The binder covered a surface of the Hafnia alvei phage tail protein where a largely hydrophobic helical face met neighboring strands and loops.

Target sequence: MSLYATGTITGALNATTITGTGTKWSDAKIGITNGSVLFVSSNAGVDGVYQVKRVISDTSIELVQPIYKAFTNSKYSILVAESASTAAWSNQLAATLGYYQAQMDGWQQIMTGTGDIALTAPDGTKVTIKSFTKLSNDLDKKANAGDNSDITSISGLKTALQH

Starting minibinder, 80 residues: SEEEKKEVEEMIKQAKKMIKELKKMAKNMPPEYRKLVKKNEENLERIEEMKDEHPEIMKDFVQILLAIMVILKIIMEANQ

The two are predicted to dock like this:
């Protein structure tokens, strides 16, 4: 087992330390050290990835990167290197990178695409959103027709991105 | 909002620092790593172009970009 996920974490924007609740991070059997990888989970999906710099105590870890999105009592997992093969550890990271690259590719379609974009949330939920170009065209079409309808696509886009 | 614009600008500043670090690491690695770093740099440039008009959305984009760059750094360190 190469994941530790017991308890919750709290971290402030721009801080370099996180606080654990119900955690035992300094337990030698767990194996969290410099080079471990922190994944922050949220209700809506990906909240962040950080490198562990060092374990300060059972309830305090220093990160390599400053926290770029705050979290409070959030679920998380820490990927630790086992004495097993480096290849297995690298394959886990490559699969994770593939997931995040797919998320970024979806965002690129929103920025550069011309129609509806289908996204899949981390929990498997499928969401369809409009690209920026389609939003702009729909606004122009509504303005030309004299329609004063509210713009709900931006709200839908934000919800989809948070899932 | 003005607060969200400031948050996006701070995240962009962090992302630029990471891009500089990744470029330095990629110089001594196979060319596919330099290509991946350049893709992330291009995505950051797009975020910066749109940050004033869509700060809430760009905040989510730069958050994902930062996650990608941290993972890429870890993979590159493992393969040096």

The binder's third helix supplied most contacts, reaching from target Trp89 to Trp107 and Phe132. Each round made swaps in the best binder so far, called the parent. All structures and binding effects were model predictions, and experiments might disagree.

## Round 1: Third helix

Between the parent and the p.Ile57Trp, p.Asp60Tyr, p.Leu66Arg, p.Ile74Leu variant, the better predicted binder was the parent, by far. Binder Ile57 and Asp60 had rested against target Trp107, and Leu66 against Tyr68. Bulkier rings or the new charge may have fitted badly, but no reliable pose emerged to distinguish these causes.

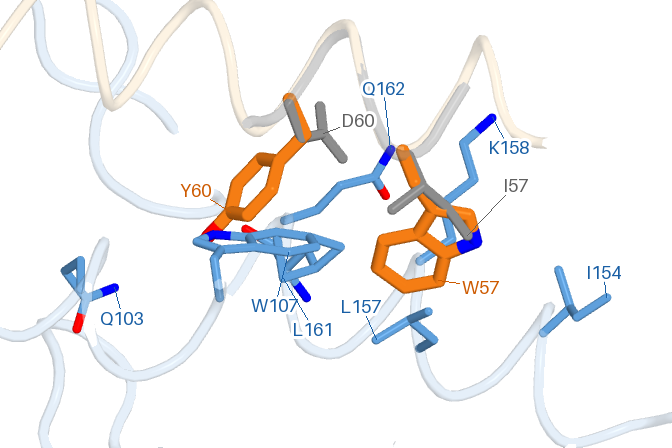
p.Ile57Trp and p.Asp60Tyr, overlaid on the parent's pose near target Trp107 and Lys158, with old side chains gray, new ones orange and target residues blue. The close-ups each come from a single predicted structure, whose polar contacts are dashed; a bond that most other predictions lack is treated as absent in the text.

## Round 2: Positions 4 and 64

The p.Glu4Asp, p.Ile64Glu variant was predicted to bind about as strongly as the parent, which stayed. Binder position 4 made no lasting contact either way. Ile64 had packed against target Gln103, Met104 and Trp107, whereas glutamate only grazed Gln103, suggesting that this packing was dispensable.

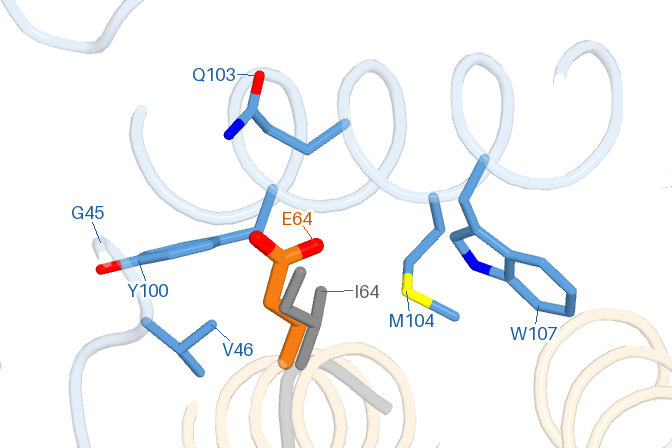
p.Ile64Glu near target Gln103, Met104 and Trp107.

## Round 3: Position 74

With p.Ile74Ala, the binder was predicted to bind more strongly and became the parent. Isoleucine had pressed against target Val37, Gln51 and Trp89; alanine only brushed these and Leu93. Binder Gln14 also lost its hydrogen bond to target Asn14. Improvement despite lighter contact suggested that the branched side chain had crowded this junction of strand and helix.

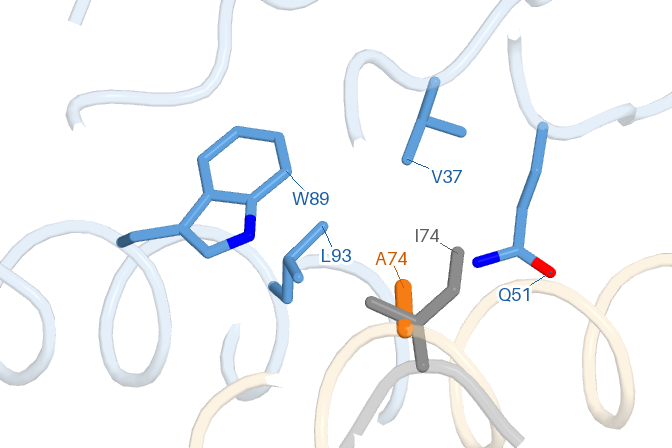
p.Ile74Ala among target Val37, Gln51, Trp89 and Leu93.

## Round 4: Positions 14 and 75

With p.Gln14Leu and p.Ile75Leu in place, predicted engagement was far better, and both were carried forward. In the first helix, Leu14 added target Tyr68 to glutamine's contact with Pro66, plausibly because a nonpolar side chain suited those rings. Leu75 kept target Leu93 and exchanged Leu97 for Ser90 and Ala94, while binder Leu72 took up Leu97 and Ala74 settled against Leu93. Neither swap could be credited alone.

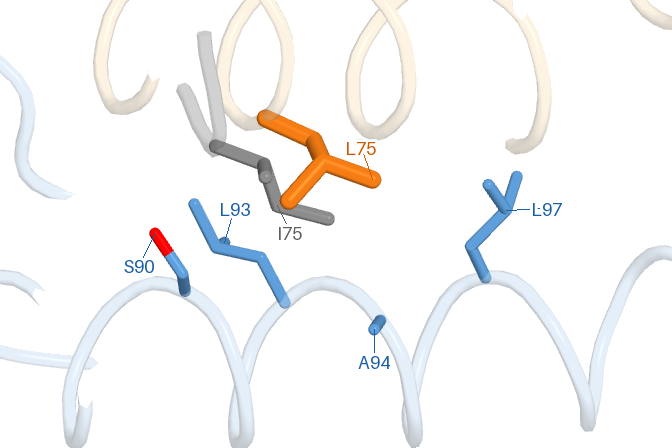
p.Ile75Leu beside target Ser90, Leu93, Ala94 and Leu97.

## Round 5: Positions 74 and 77

Of the parent and the p.Ala74Pro, p.Glu77Lys variant, the parent was much the better predicted binder. Pro74 added contact with target Trp89, but proline lacks the amide hydrogen that sustains a helix. Binder Lys77 lost glutamate's hydrogen bond to target Gln51, and Lys73 lost its bond there too. Either helix strain or the missing bonds could have been responsible.

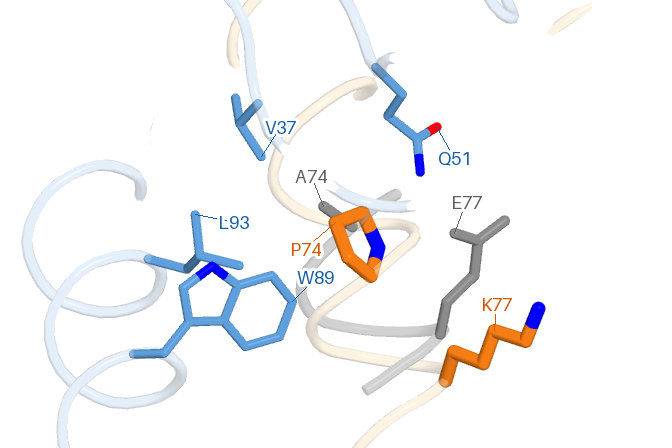
p.Ala74Pro and p.Glu77Lys near target Gln51, Trp89 and Leu93.

## Round 6: Positions 46 and 60

Built from the parent, the p.Arg46Lys, p.Asp60Ser variant was predicted to be neither stronger nor weaker, and was set aside. In the second helix, Lys46 kept arginine's contact with target Met111 and added Thr112. Ser60 gave up the parent's salt bridge to target Lys158, which apparently contributed little.

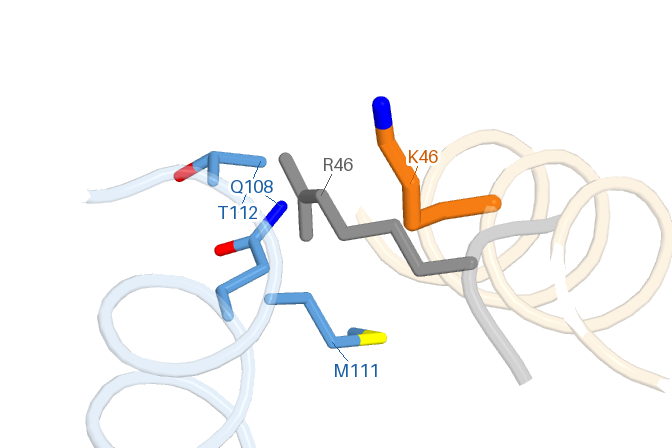
p.Arg46Lys near target Gln108, Met111 and Thr112.

## Round 7: Position 46

Evaluated alone, p.Arg46Lys gave about the same predicted binding as the parent and was not kept. Both side chains lay against target Met111, presumably through their similar hydrocarbon stems. A regained hydrogen bond from binder Asn43 to target Gln108 brought no evident benefit.

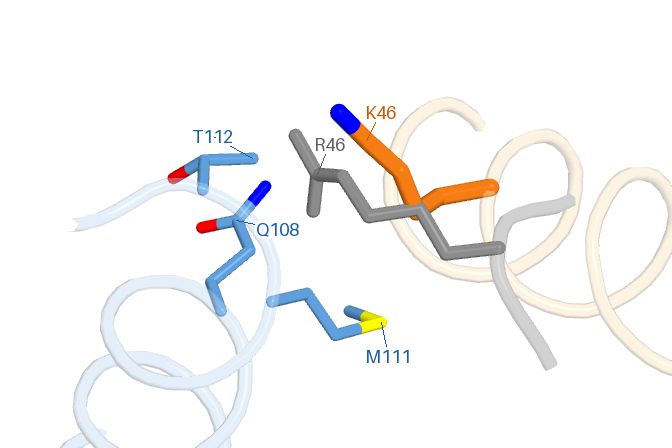
p.Arg46Lys alone, beside target Met111 and Gln108.

## Round 8: Position 64

With p.Ile64Gln, the target was engaged about as well in the model, so the parent remained. Glutamine kept isoleucine's packing on target Met104, dropped Gln103 and hydrogen-bonded to the Tyr100 backbone. Elsewhere, binder Asn40 lost a bond to target Gln101. As in round 2, position 64 tolerated a polar side chain.

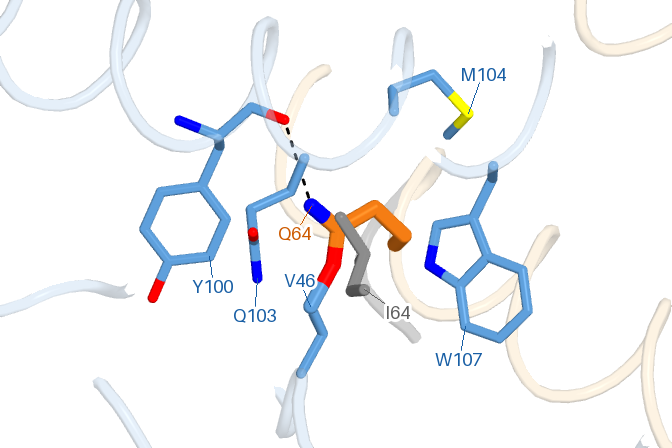
p.Ile64Gln near target Tyr100, Gln103 and Met104.

## Round 9: First and third helices

Of the parent and the p.Met11Leu, p.Asp60Ser, p.Gln63His, p.Ile64Gln variant, the better predicted binder was the variant, which became the parent. Leu11 preserved methionine's contact with target Tyr68, Ser60 shed the salt bridge, and Gln64 again bonded to the Tyr100 backbone. Binder Gln63 had bonded to the backbone of target Val46; histidine instead bonded to that of Tyr68 and packed against Tyr68 and Lys69.

Since the swaps at 60 and 64 had appeared in neutral variants, histidine's fit against this loop was a plausible source of the gain, though Leu11 or the combination could not be excluded.

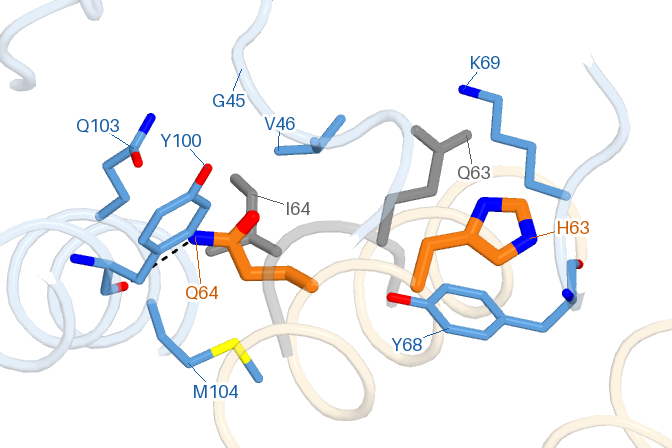
p.Ile64Gln and p.Gln63His near target Tyr68, Lys69, Tyr100 and Met104.

## Round 10: Position 42

The p.Glu42Lys variant was predicted to be neither stronger nor weaker than the parent and was not retained. Neither side chain made sustained contact with the target, which probably explained why reversing the charge mattered so little.

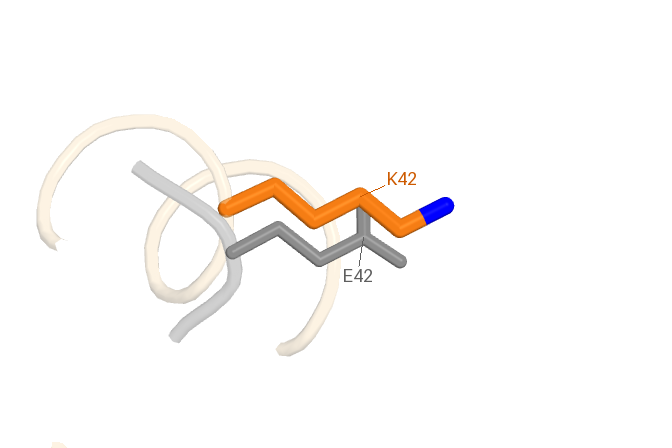
p.Glu42Lys, with no target residue close enough to be drawn.

## Round 11: Second and third helices

Carrying p.Asn40Asp, p.Leu66Asn, p.Leu75Ile and p.Glu77Thr, the binder was predicted to bind far more weakly than the parent. Position 40 still only skimmed target Gln101. Asn66 stayed against target Tyr68 but offered its ring a polar amide, and the shorter Thr77 lost the bond to Gln51. Ile75 shifted from target Ser90 toward Leu97, while binder Leu72 and Ala74 lost their packing. Several losses may have compounded.

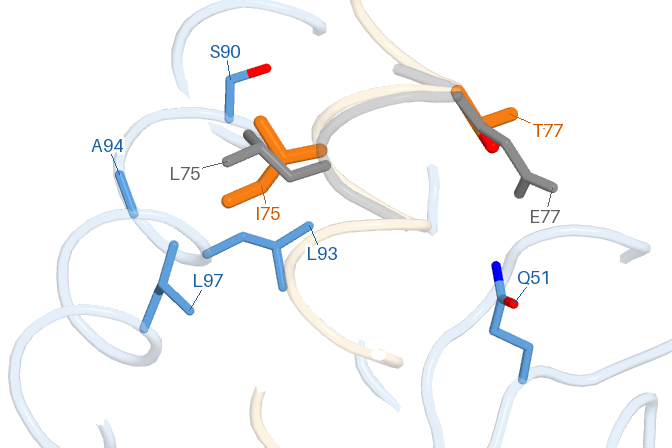
p.Leu75Ile and p.Glu77Thr near target Gln51, Ser90, Leu93 and Leu97.

## Round 12: Along the third helix

With p.Phe61Glu, p.His63Tyr, p.Val70Ile and p.Lys73Met, predicted engagement was far worse than the parent's. No trustworthy pose was found. Binder Phe61 had lain against target Trp107 and Met111, a nonpolar patch unlikely to welcome a carboxylate. Methionine could not reproduce Lys73's bond to target Gln51, and positions 63 and 70 both grew, so the cause remained unresolved.

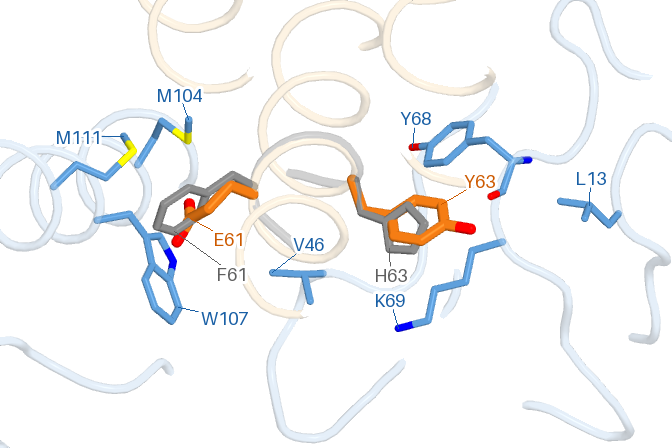
p.Phe61Glu and p.His63Tyr, overlaid on the parent's pose near target Tyr68, Trp107 and Met111.

## Round 13: Position 75

Between the parent and the p.Leu75Val variant, neither was the better predicted binder, and leucine stayed. Valine retained target Leu93 but no longer reached Ser90 or Ala94. Those outer contacts therefore seemed optional, and branching near the backbone, which valine shares with isoleucine, seemed insufficient to explain round 11.

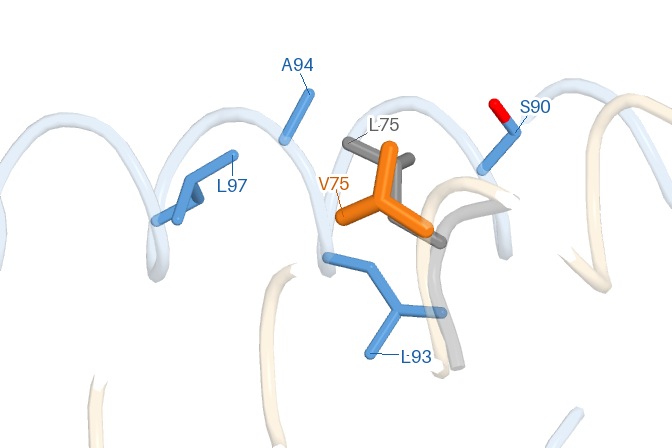
p.Leu75Val beside target Ser90, Leu93 and Ala94.

## Round 14: Positions 64 and 74

The p.Gln64Ser, p.Ala74Lys variant was a much weaker predicted binder than the parent, with no dependable pose. Serine may have been too short for glutamine's bond to target Tyr100, but position 64 had been permissive. The likelier culprit was a long, charged lysine where alanine had nestled against target Leu93.

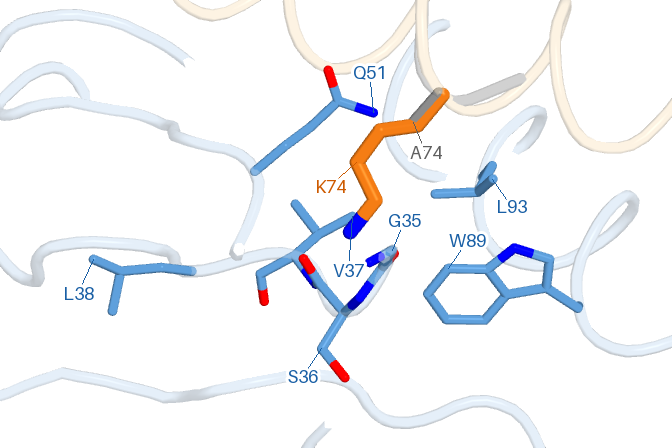
p.Ala74Lys, overlaid on the parent's pose near target Val37, Gln51, Trp89 and Leu93.

## Round 15: Position 50

With p.Met50Tyr, the binder was predicted to bind about as strongly as the parent, which was retained. Tyrosine preserved methionine's packing on target Met111 and Phe132 and added a hydrogen bond to the Met111 backbone. Binder His63 meanwhile lost its bond to target Tyr68, perhaps offsetting any gain.

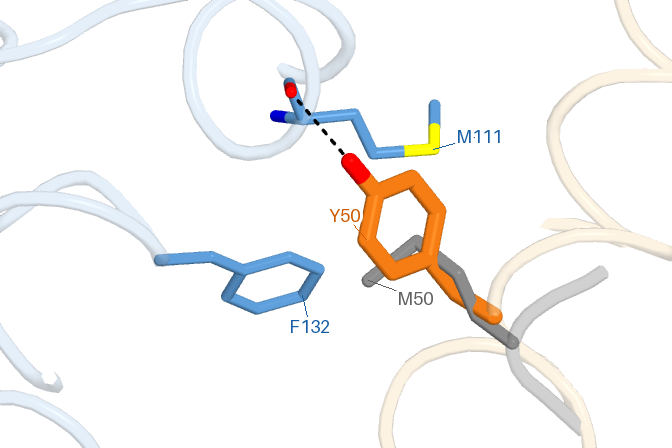
p.Met50Tyr beside target Met111 and Phe132.

## Round 16: Positions 39, 57, 63 and 71

With p.Lys39Asn, p.Ile57Val, p.His63Ala and p.Ile71Met, modelled engagement was far poorer than the parent's. Asn39 forfeited lysine's salt bridge to target Asp105, and Ala63 kept only a glancing contact with Tyr68. Val57 still met target Phe132, while Met71 gained Phe39 and Leu93 but left Tyr100. The losses at 39 and 63 were plausible causes, though neither was isolated.

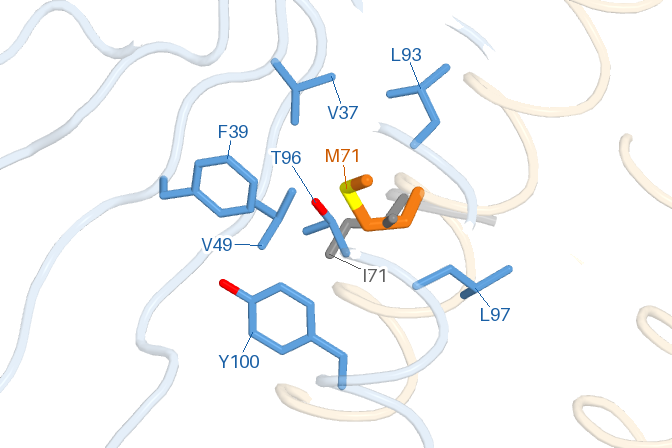
p.Ile71Met among target Phe39, Val49, Leu93, Leu97 and Tyr100.

## Round 17: Positions 70 and 75

Of the parent and the p.Val70Glu, p.Leu75Ile variant, the parent was by far the better predicted binder. The variant had no convincing pose. Binder Val70 had packed against target Val49, Tyr50 and Gln65, where glutamate would probably have buried an unpaired charge. Ile75 might have contributed, although early designs had docked with it.

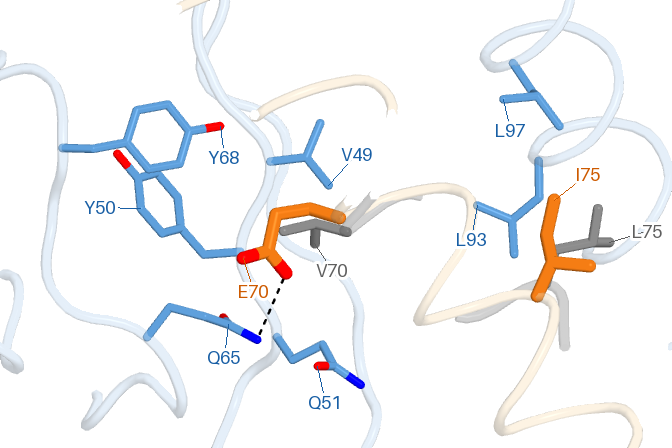
p.Leu75Ile and p.Val70Glu near target Val49, Tyr50, Gln65 and Leu93.

## The resulting design

The best design came from round 9 and retained the swaps of rounds 3 and 4. It was predicted to bind far better than the start, with a confidently modelled interface.

Final sequence: SEEEKKEVEELIKLAKKMIKELKKMAKNMPPEYRKLVKKNEENLERIEEMKDEHPEIMKSFVHQLLAIMVILKALMEANQ

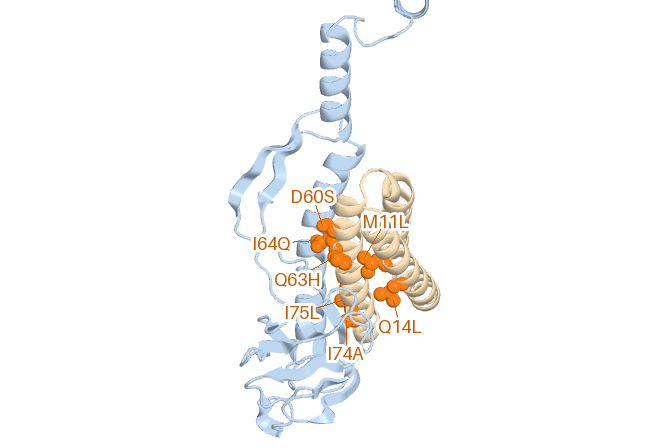
The final complex, with the target pale blue, the binder pale orange and side chains that differed from the start as orange spheres.

The predictions favored a nonpolar face on the binder's third helix: Phe61 against target Trp107 and Met111, Ile68 and Ile71 around Tyr100, Val70 on Val49, and leucine or valine at 75 on Leu93. The clearest single-swap lesson was to keep position 74 small, with alanine preferred to isoleucine.

Around this core, the favored design covered target Tyr68 with Leu11, Leu14, His63 and Leu66, offered Gln51 hydrogen bonds from Lys73 and Glu77, and paired Lys39 with Asp105. Binder positions 42, 46, 50, 60 and 64 allowed some variation. The predictions argued against charge at 61, 70 or 74, proline at 74, and removing the polar anchors, although these warnings all came from combined swaps.